# Designing a minibinder for a DUF2141 domain-containing protein from Nostocales

Target sequence: MQERSSLPSSNCIDTTSTLTVEIDNLRNYLGKVYVSLFADGKGFPHNAKNAVQVKIVEITDIPLIIKFDRLQPGDYAIALIHDENGDGKLNCNILGIPTEGFGFSQNPPLRIGSPKFQETMFPVSGANTTIRIKVIYLLGG

Starting binder: QEGEGESSRYFKYFLYGNPAEFLEVLAEMLDKGKIKNRKQLEELAQALERMLELMPDTPEERDARDLARYALRKAKEILKEQQ

The predicted pose of the binder on its target:
Amino acid sequence: MQERSSLPSSNCIDTTSTLTVEIDNLRNYLGKVYVSLFADGKGFPHNAKNAVQVKIVEITDIPLIIKFDRLQPGDYAIALIHDENGDGKLNCNILGIPTEGFGFSQNPPLRIGSPKFQETMFPVSGANTTIRIKVIYLLGG
Amino acid sequence: QEGEGESSRYFKYFLYGNPAEFLEVLAEMLDKGKIKNRKQLEELAQALERMLELMPDTPEERDARDLARYALRKAKEILKEQQ
Repeated sequence: MQERSSLPSSNCIDTTSTLTVEIDNLRNYLGKVYVSLFADGKGFPHNAKNAVQVKIVEITDIPLIIKFDRLQPGDYAIALIHDENGDGKLNCNILGIPTEGFGFSQNPPLRIGSPKFQETMFPVSGANTTIRIKVIYLLGG
Repeated sequence: QEGEGESSRYFKYFLYGNPAEFLEVLAEMLDKGKIKNRKQLEELAQALERMLELMPDTPEERDARDLARYALRKAKEILKEQQ
């Protein structure tokens, strides 16, 4: 049934956006990718409890494509990890160096120290927004 | 355990502190021979090489890059001595 017109206000709940995330540079198909979507800097990137959505996805393709539906317009940031051994944790060695892959929206330059929300944020507006995140591996492989 | 989630202690330790202070402490530990475990040294060297490849070559990052290069050289020297 084609909508024969924009009926008044019946579409008010459909003001939301779909965010498509392309996750590049995954080095294998092992484990899962944990993707945390933040709508502000509270807890970013460390505390997934402050994320507005978290997705845990299997690696079906490389690059891996995921979608967040029905987002309100606004600024968002993503932190993700490639949990290769499937233990649900981002593993680090004794020096605190990550042994698994990680990535952030906007692909900020690598620094020691957390990226800030403002470095990684991107706007979501309109019907569709697409971003690309490249996974970084410091160890393993 | 609190804070052991996906954005866990990795982000807290690696991404948490003052970058220059972290590398300075690391370099001092290497100078004093406090990091001797071969696997730890190999992982450290690999991570430092990767960081240097990915870190921006800007004046703002120059001190951190210099410390990372020093730490890498030291870690490789210790590994060579262990052969």

All structures and binding effects here are computed predictions, not measurements.

## Step 1

Q: Would the E6P, Q46L, L54F variant be expected to bind more weakly or more strongly than the reference (the best design so far, here the starting binder)?

A: More weakly, most likely, and it cannot be placed reliably on the target. In the reference, Q46 on the binder's helix 3 lies against target L139 and hydrogen-bonds to the backbone of target G140, a bond leucine cannot make. Phenylalanine adds bulk where binder L54 meets target L110. Binder E6 has no lasting contact, but proline could disturb helix 1. Any of the three may be responsible.

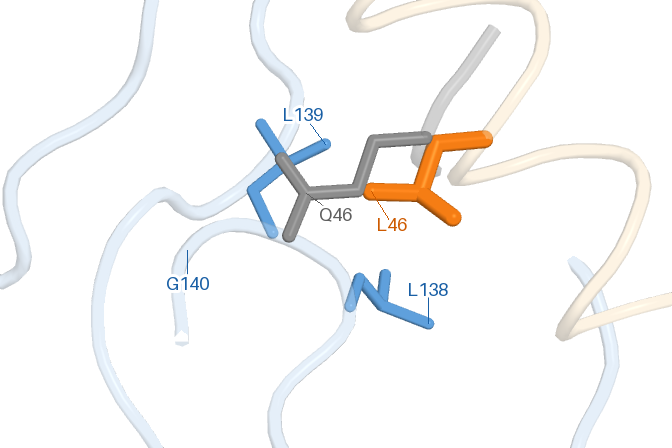
Q46L near target L138, L139 and G140, with the old side chain gray, the new one orange and target residues blue. In every panel, a dashed line is a polar contact in that particular model; the description keeps to bonds found in a majority of the models.

## Step 2

Q: How is predicted binding affected by F22H and A47Q?

A: Negatively, with no dependable docked structure. Binder F22, on helix 2, rests against target I112, while binder A47, on helix 3, sits against target I97 and L139. Both swaps bring polar groups to hydrophobic contacts, and glutamine may also be too large for alanine's space. The starting binder remains the reference.

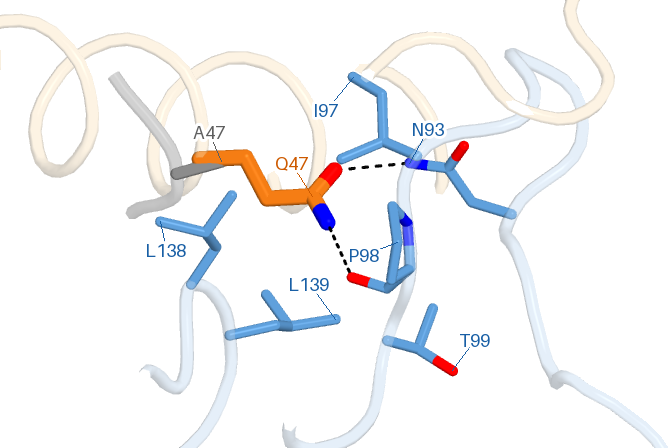
A47Q with nearby target residues, including I97, L138 and L139.

## Step 3

Q: Do F11V, F14Y and R50E make a better or a worse predicted binder?

A: A worse one, again with an uncertain placement. Binder F11 has no consistent contact, but nearby F14 on helix 1 meets target P98 and L138, where an added hydroxyl may fit poorly. Binder R50 lies along target L138 and hydrogen-bonds to the backbone of target Y137. Glutamate is shorter and cannot donate that bond. These effects cannot be separated, and the swaps are dropped.

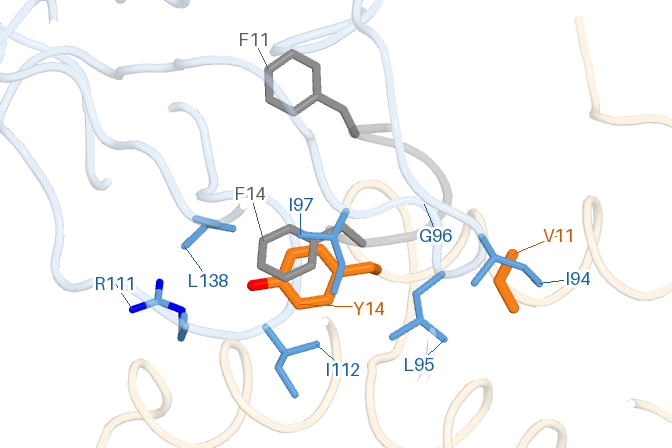
F14Y and F11V near target I94 to I97, I112 and L138.

## Step 4

Q: What is the computed verdict on Q46E and P56A: tighter, looser or the same?

A: Tighter. Binder E46 keeps glutamine's contacts with target L139 and the G140 backbone. In the loop after helix 3, A56 still touches target P109 and adds a backbone hydrogen bond with target L110, plausibly helped by replacing proline, which lacks a backbone NH. As the binder shifts, its L54 also bonds to that backbone and its L44 reaches target I97. This variant becomes the reference.

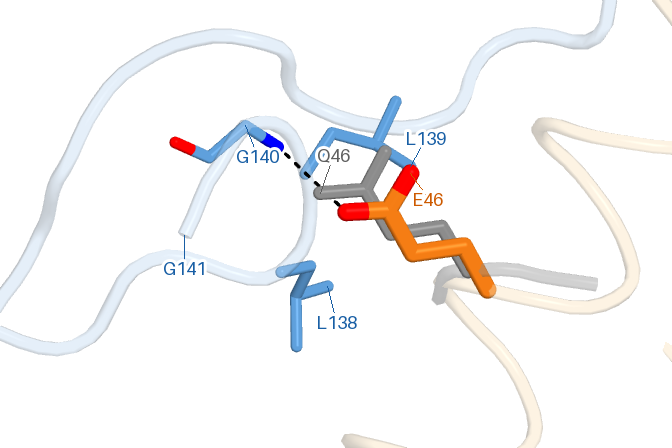
Q46E beside target L138 to G141.

## Step 5

Q: Is binding predicted to be tighter or looser after Y13Q and Q40V?

A: Neither, really. The binder shifts, and position 13 on helix 1 gives up its contact with target L90. On helix 3, V40 keeps glutamine's contact with target I94 and adds target L95. The hydrophobic gain may offset the loss. Neither swap is kept.

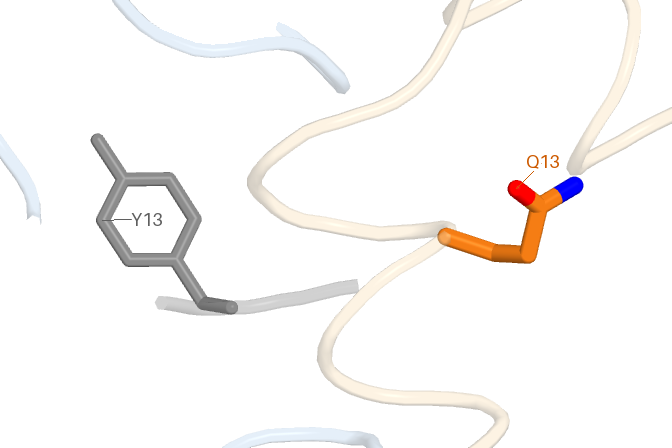
Y13Q, with the old binder laid onto the new pose and no target residue close enough to be drawn.

## Step 6

Q: Would the Y10H, E46R variant be expected to bind more weakly or more strongly than the reference?

A: More weakly, most likely. On helix 1, H10 reaches target C92 and G96, where tyrosine had no lasting contact. However, binder R46 only grazes target L138, giving up L139 and the G140 hydrogen bond, and binder L44 loses target I97. Position 46 may need a hydrogen-bond acceptor, which glutamine and glutamate supply but leucine and arginine do not. The reference stands.

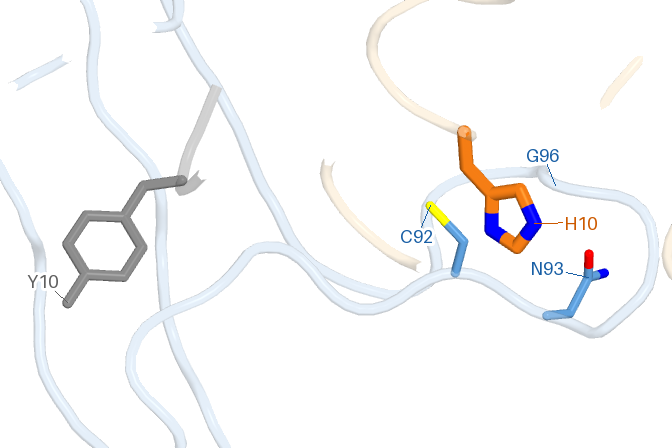
Y10H near target C92, N93 and G96, with the old binder laid onto the new pose.

## Step 7

Q: How is predicted binding affected by I35V and A56I?

A: Negatively. Both residues lie in binder loops, and the pose moves. The shorter V35 no longer reaches target L95. I56 still meets target P109 but loses the backbone bond with target L110, perhaps because a branched side chain restricts the loop. Either loss could matter, and both swaps are discarded.

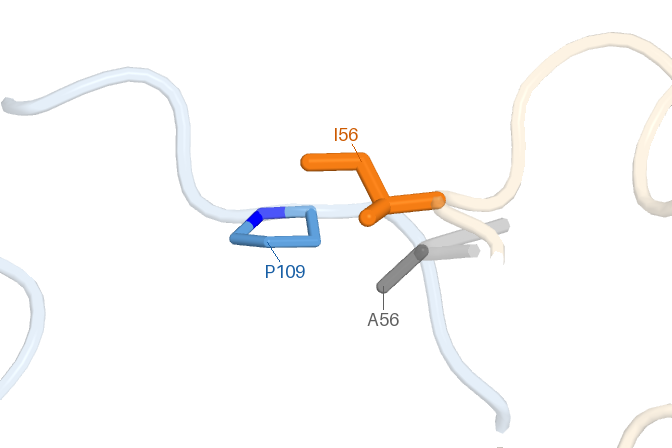
A56I beside target P109, with the old binder laid onto the new pose.

## Step 8

Q: Do F22L and M55L make a better or a worse predicted binder?

A: A worse one, without a trustworthy pose. In the reference, binder F22 only brushes target L95 and I97, while M55, in the loop after helix 3, lies across target L110 and I112. Both swaps stay hydrophobic, so shape may be the issue: position 22 loses its ring and position 55 its flexible, unbranched chain. Neither is kept.

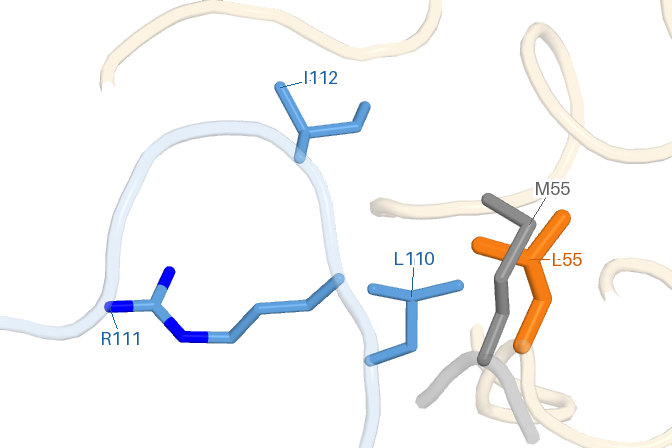
M55L near target L110, R111 and I112.

## Step 9

Q: What is the computed verdict on F11R, L15F and N18T: tighter, looser or the same?

A: Tighter. Binder L15, on helix 1, only skims target G113. In a shifted pose, F15 nestles among target H46, L90, P98 and F102, and its backbone hydrogen-bonds to target H46 and S114. Filling this largely hydrophobic site is a plausible source of the gain, though it is not tested alone.

Binder R11 and T18, at positions previously without stable contacts, now meet target C92 and graze target I112, respectively. Binder F14 gains a backbone bond with target G113, while P19 loses touch with that glycine and A56 loses its bond with target L110. All three swaps enter the reference.

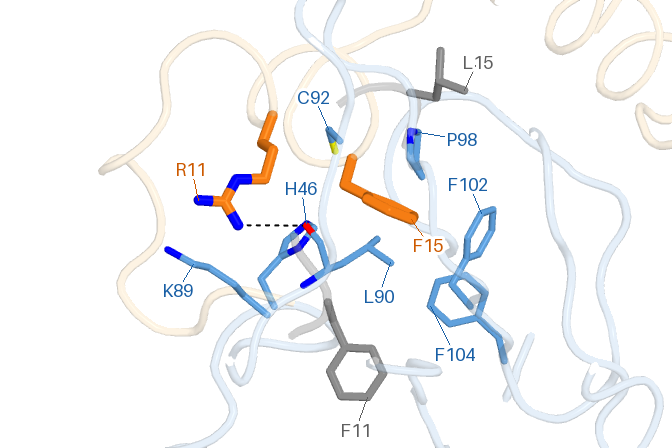
L15F and F11R among target H46, L90, C92, P98 and F102, with the old binder laid onto the new pose.

## Step 10

Q: Is binding predicted to be tighter or looser after Q1K, Y10V and M29A?

A: Looser. Binder Y10 now rests against target I94, whereas the smaller valine only brushes target L95. K1 at the binder's tip just reaches target I94. Position 29 makes no lasting contact either way, though trimming it could loosen helix 2. Binder L26 also loses target L95, and binder E61 loses its salt bridge with target R111. The reference is unchanged.

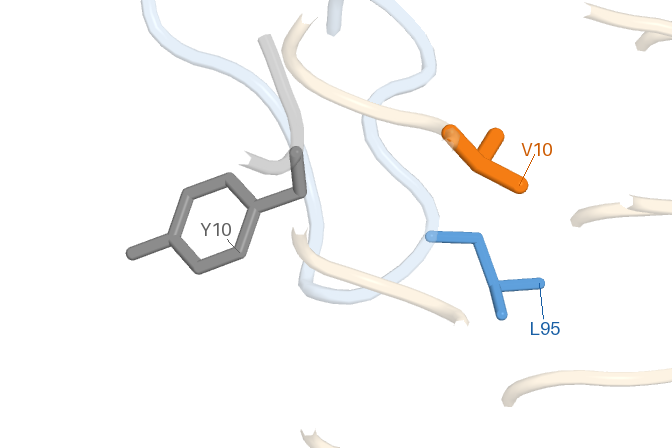
Y10V beside target L95, with the old binder laid onto the new pose.

## Step 11

Q: Would the G3H, Y10L, M51F variant be expected to bind more weakly or more strongly than the reference?

A: Probably neither; they are roughly equal. Binder position 3 stays clear of the target, and L10 trades target I94 for L95. On helix 3, F51 keeps methionine's contact with target L110 and exchanges L138 for R111 and I112. Binder L26 and M55 lose target L95 and L110, respectively. Contacts seem redistributed with little net gain, and the swaps are not kept.

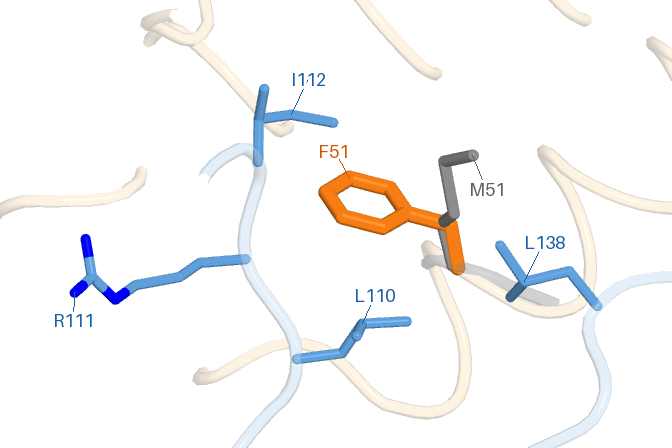
M51F among target L110, R111, I112 and L138.

## Step 12

Q: How is predicted binding affected by S7A, P19A and L23F?

A: Positively. On helix 1, A7 touches target I94, which serine did not, while binder Y10 loses that contact. On helix 2, A19 and F23 meet target I112 just as their predecessors did. The contacts explain little here, although alanine favors helices and phenylalanine may cover I112 more fully. This variant is the new reference.

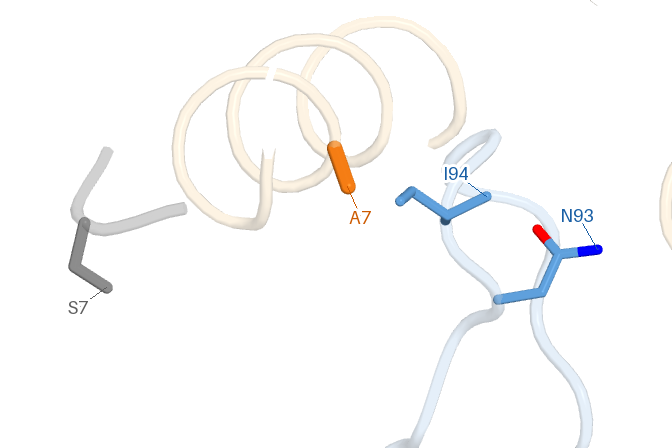
S7A near target N93 and I94, with the old binder laid onto the new pose.

## Step 13

Q: Do F22Y and Q40L make a better or a worse predicted binder?

A: A better one. Binder Y22 keeps the ring against target I112 and adds a hydrogen bond to the backbone of target L95. Neither histidine nor leucine offers that combination of a large ring and a far-reaching hydroxyl. Binder L40 spreads across target N93, I94 and L95, where glutamine met only I94, so either swap could help. Binder F15 gains target C92, while F14 and I35 lose target L138 and L95, respectively. Both swaps join the reference.

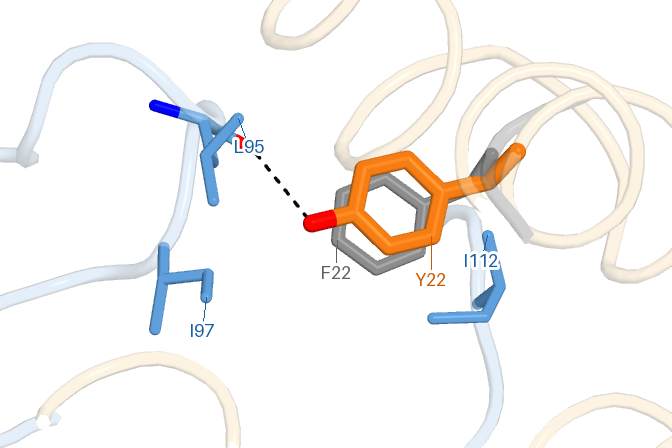
F22Y among target L95, I97 and I112.

## Step 14

Q: What is the computed verdict on T18E, M51I and M55I: tighter, looser or the same?

A: Much looser. Binder E18 loses threonine's faint contact with target I112. I51 keeps target L110 and L138, but I55 only grazes L110. Binder F15 loses target C92, while F14, I35 and A56 regain earlier contacts. These modest changes do not explain so large a drop, though isoleucine may fit less readily than flexible methionine. The reference stands.

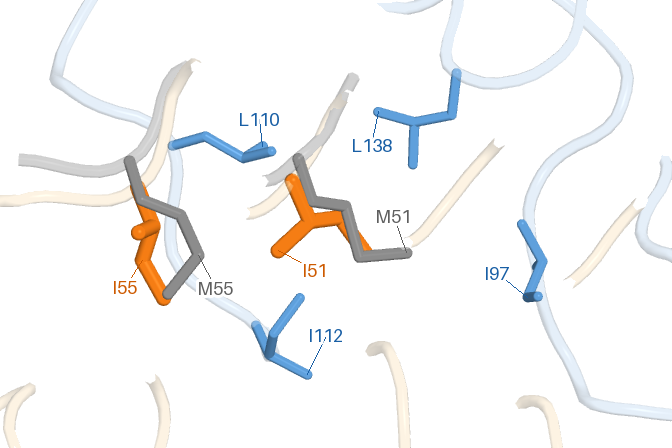
M51I and M55I near target I97, L110, I112 and L138.

## Step 15

Q: Is binding predicted to be tighter or looser after F14S, G17S and L44E?

A: Much looser. Binder F14 covers target G96, P98 and I112 and has a backbone bond with target G113; serine meets only target H46. Binder position 17 stays marginal, near target G113. E44 still touches target L95, now putting a charge against a hydrophobic side chain.

As the pose shifts, binder Y22 gains target I97, but F15 loses target C92 and its bonds to target H46 and S114. Removing the ring and adding the charge are both plausible causes. The swaps are dropped.

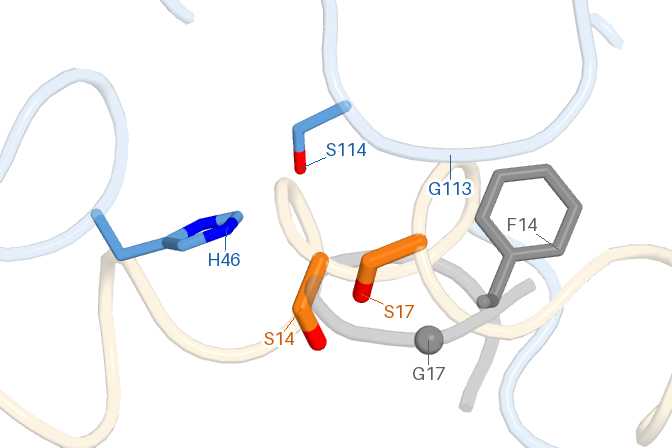
F14S and G17S near target H46, G113 and S114, with the old binder laid onto the new pose.

## Step 16

Q: Would the F15M, M51Q, M55F variant be expected to bind more weakly or more strongly than the reference?

A: Far more weakly, most likely, and it finds no reliable placement. F15M removes the ring seated among target H46, L90, C92 and P98. M51Q brings a polar amide to the spot between target L110 and L138, and M55F puts a rigid ring where methionine meets target L110. Each could contribute, and none is kept.

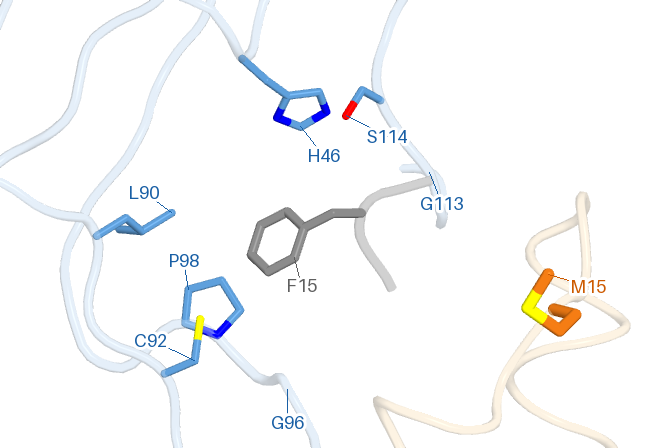
F15M near target H46, L90, C92 and P98, with the variant laid onto the earlier design's pose.

## What this target wants from a binder

The best design comes from step 13 and carries S7A, F11R, L15F, N18T, P19A, F22Y, L23F, Q40L, Q46E and P56A. Its interface is modelled with confidence, and it is predicted to bind far better than the start.

Final binder: QEGEGEASRYRKYFFYGTAAEYFEVLAEMLDKGKIKNRKLLEELAEALERMLELMADTPEERDARDLARYALRKAKEILKEQQ

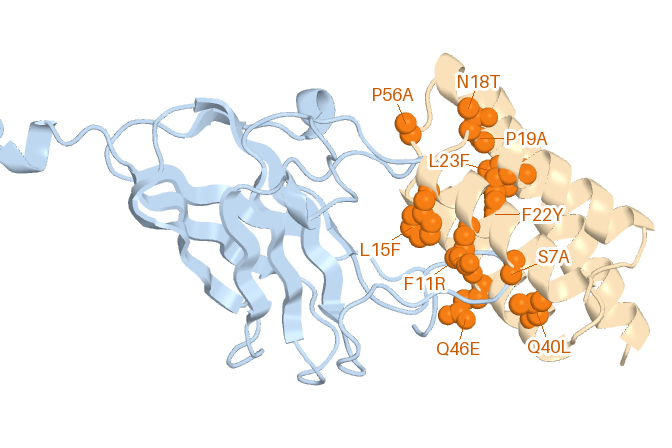
The final complex, with the target pale blue, the binder pale orange and side chains that differ from the start as orange spheres.

The predictions favor hydrophobic cover for the target's loops, although swaps always came in groups and individual preferences are inferences. Binder F14 and F15 supply rings around target P98, with backbone bonds to target H46, G113 and S114. Binder A19, Y22 and F23 cover target I112, and the Y22 hydroxyl bonds to the target L95 backbone. Binder A7, Y10, L26, L40 and L44 surround target I94 and L95, while a small A47 fits against target I97 and L139. Binder M51, L54 and M55 gather at target L110, with a small A56 beside target P109.

The favored polar contacts are specific: an acceptor such as binder E46 for the target G140 and G141 backbone, a donor at R50 for the target Y137 backbone, E43 for target N93, and E61 for a salt bridge with target R111.

The predictions argue against losing the rings at binder positions 14, 15 and 22, putting polar side chains at 44, 47 or 51, and reversing the charge at 46 or 50. Hydrophobicity alone seems insufficient, since every variant that replaces M55 with another nonpolar residue is predicted to bind less well.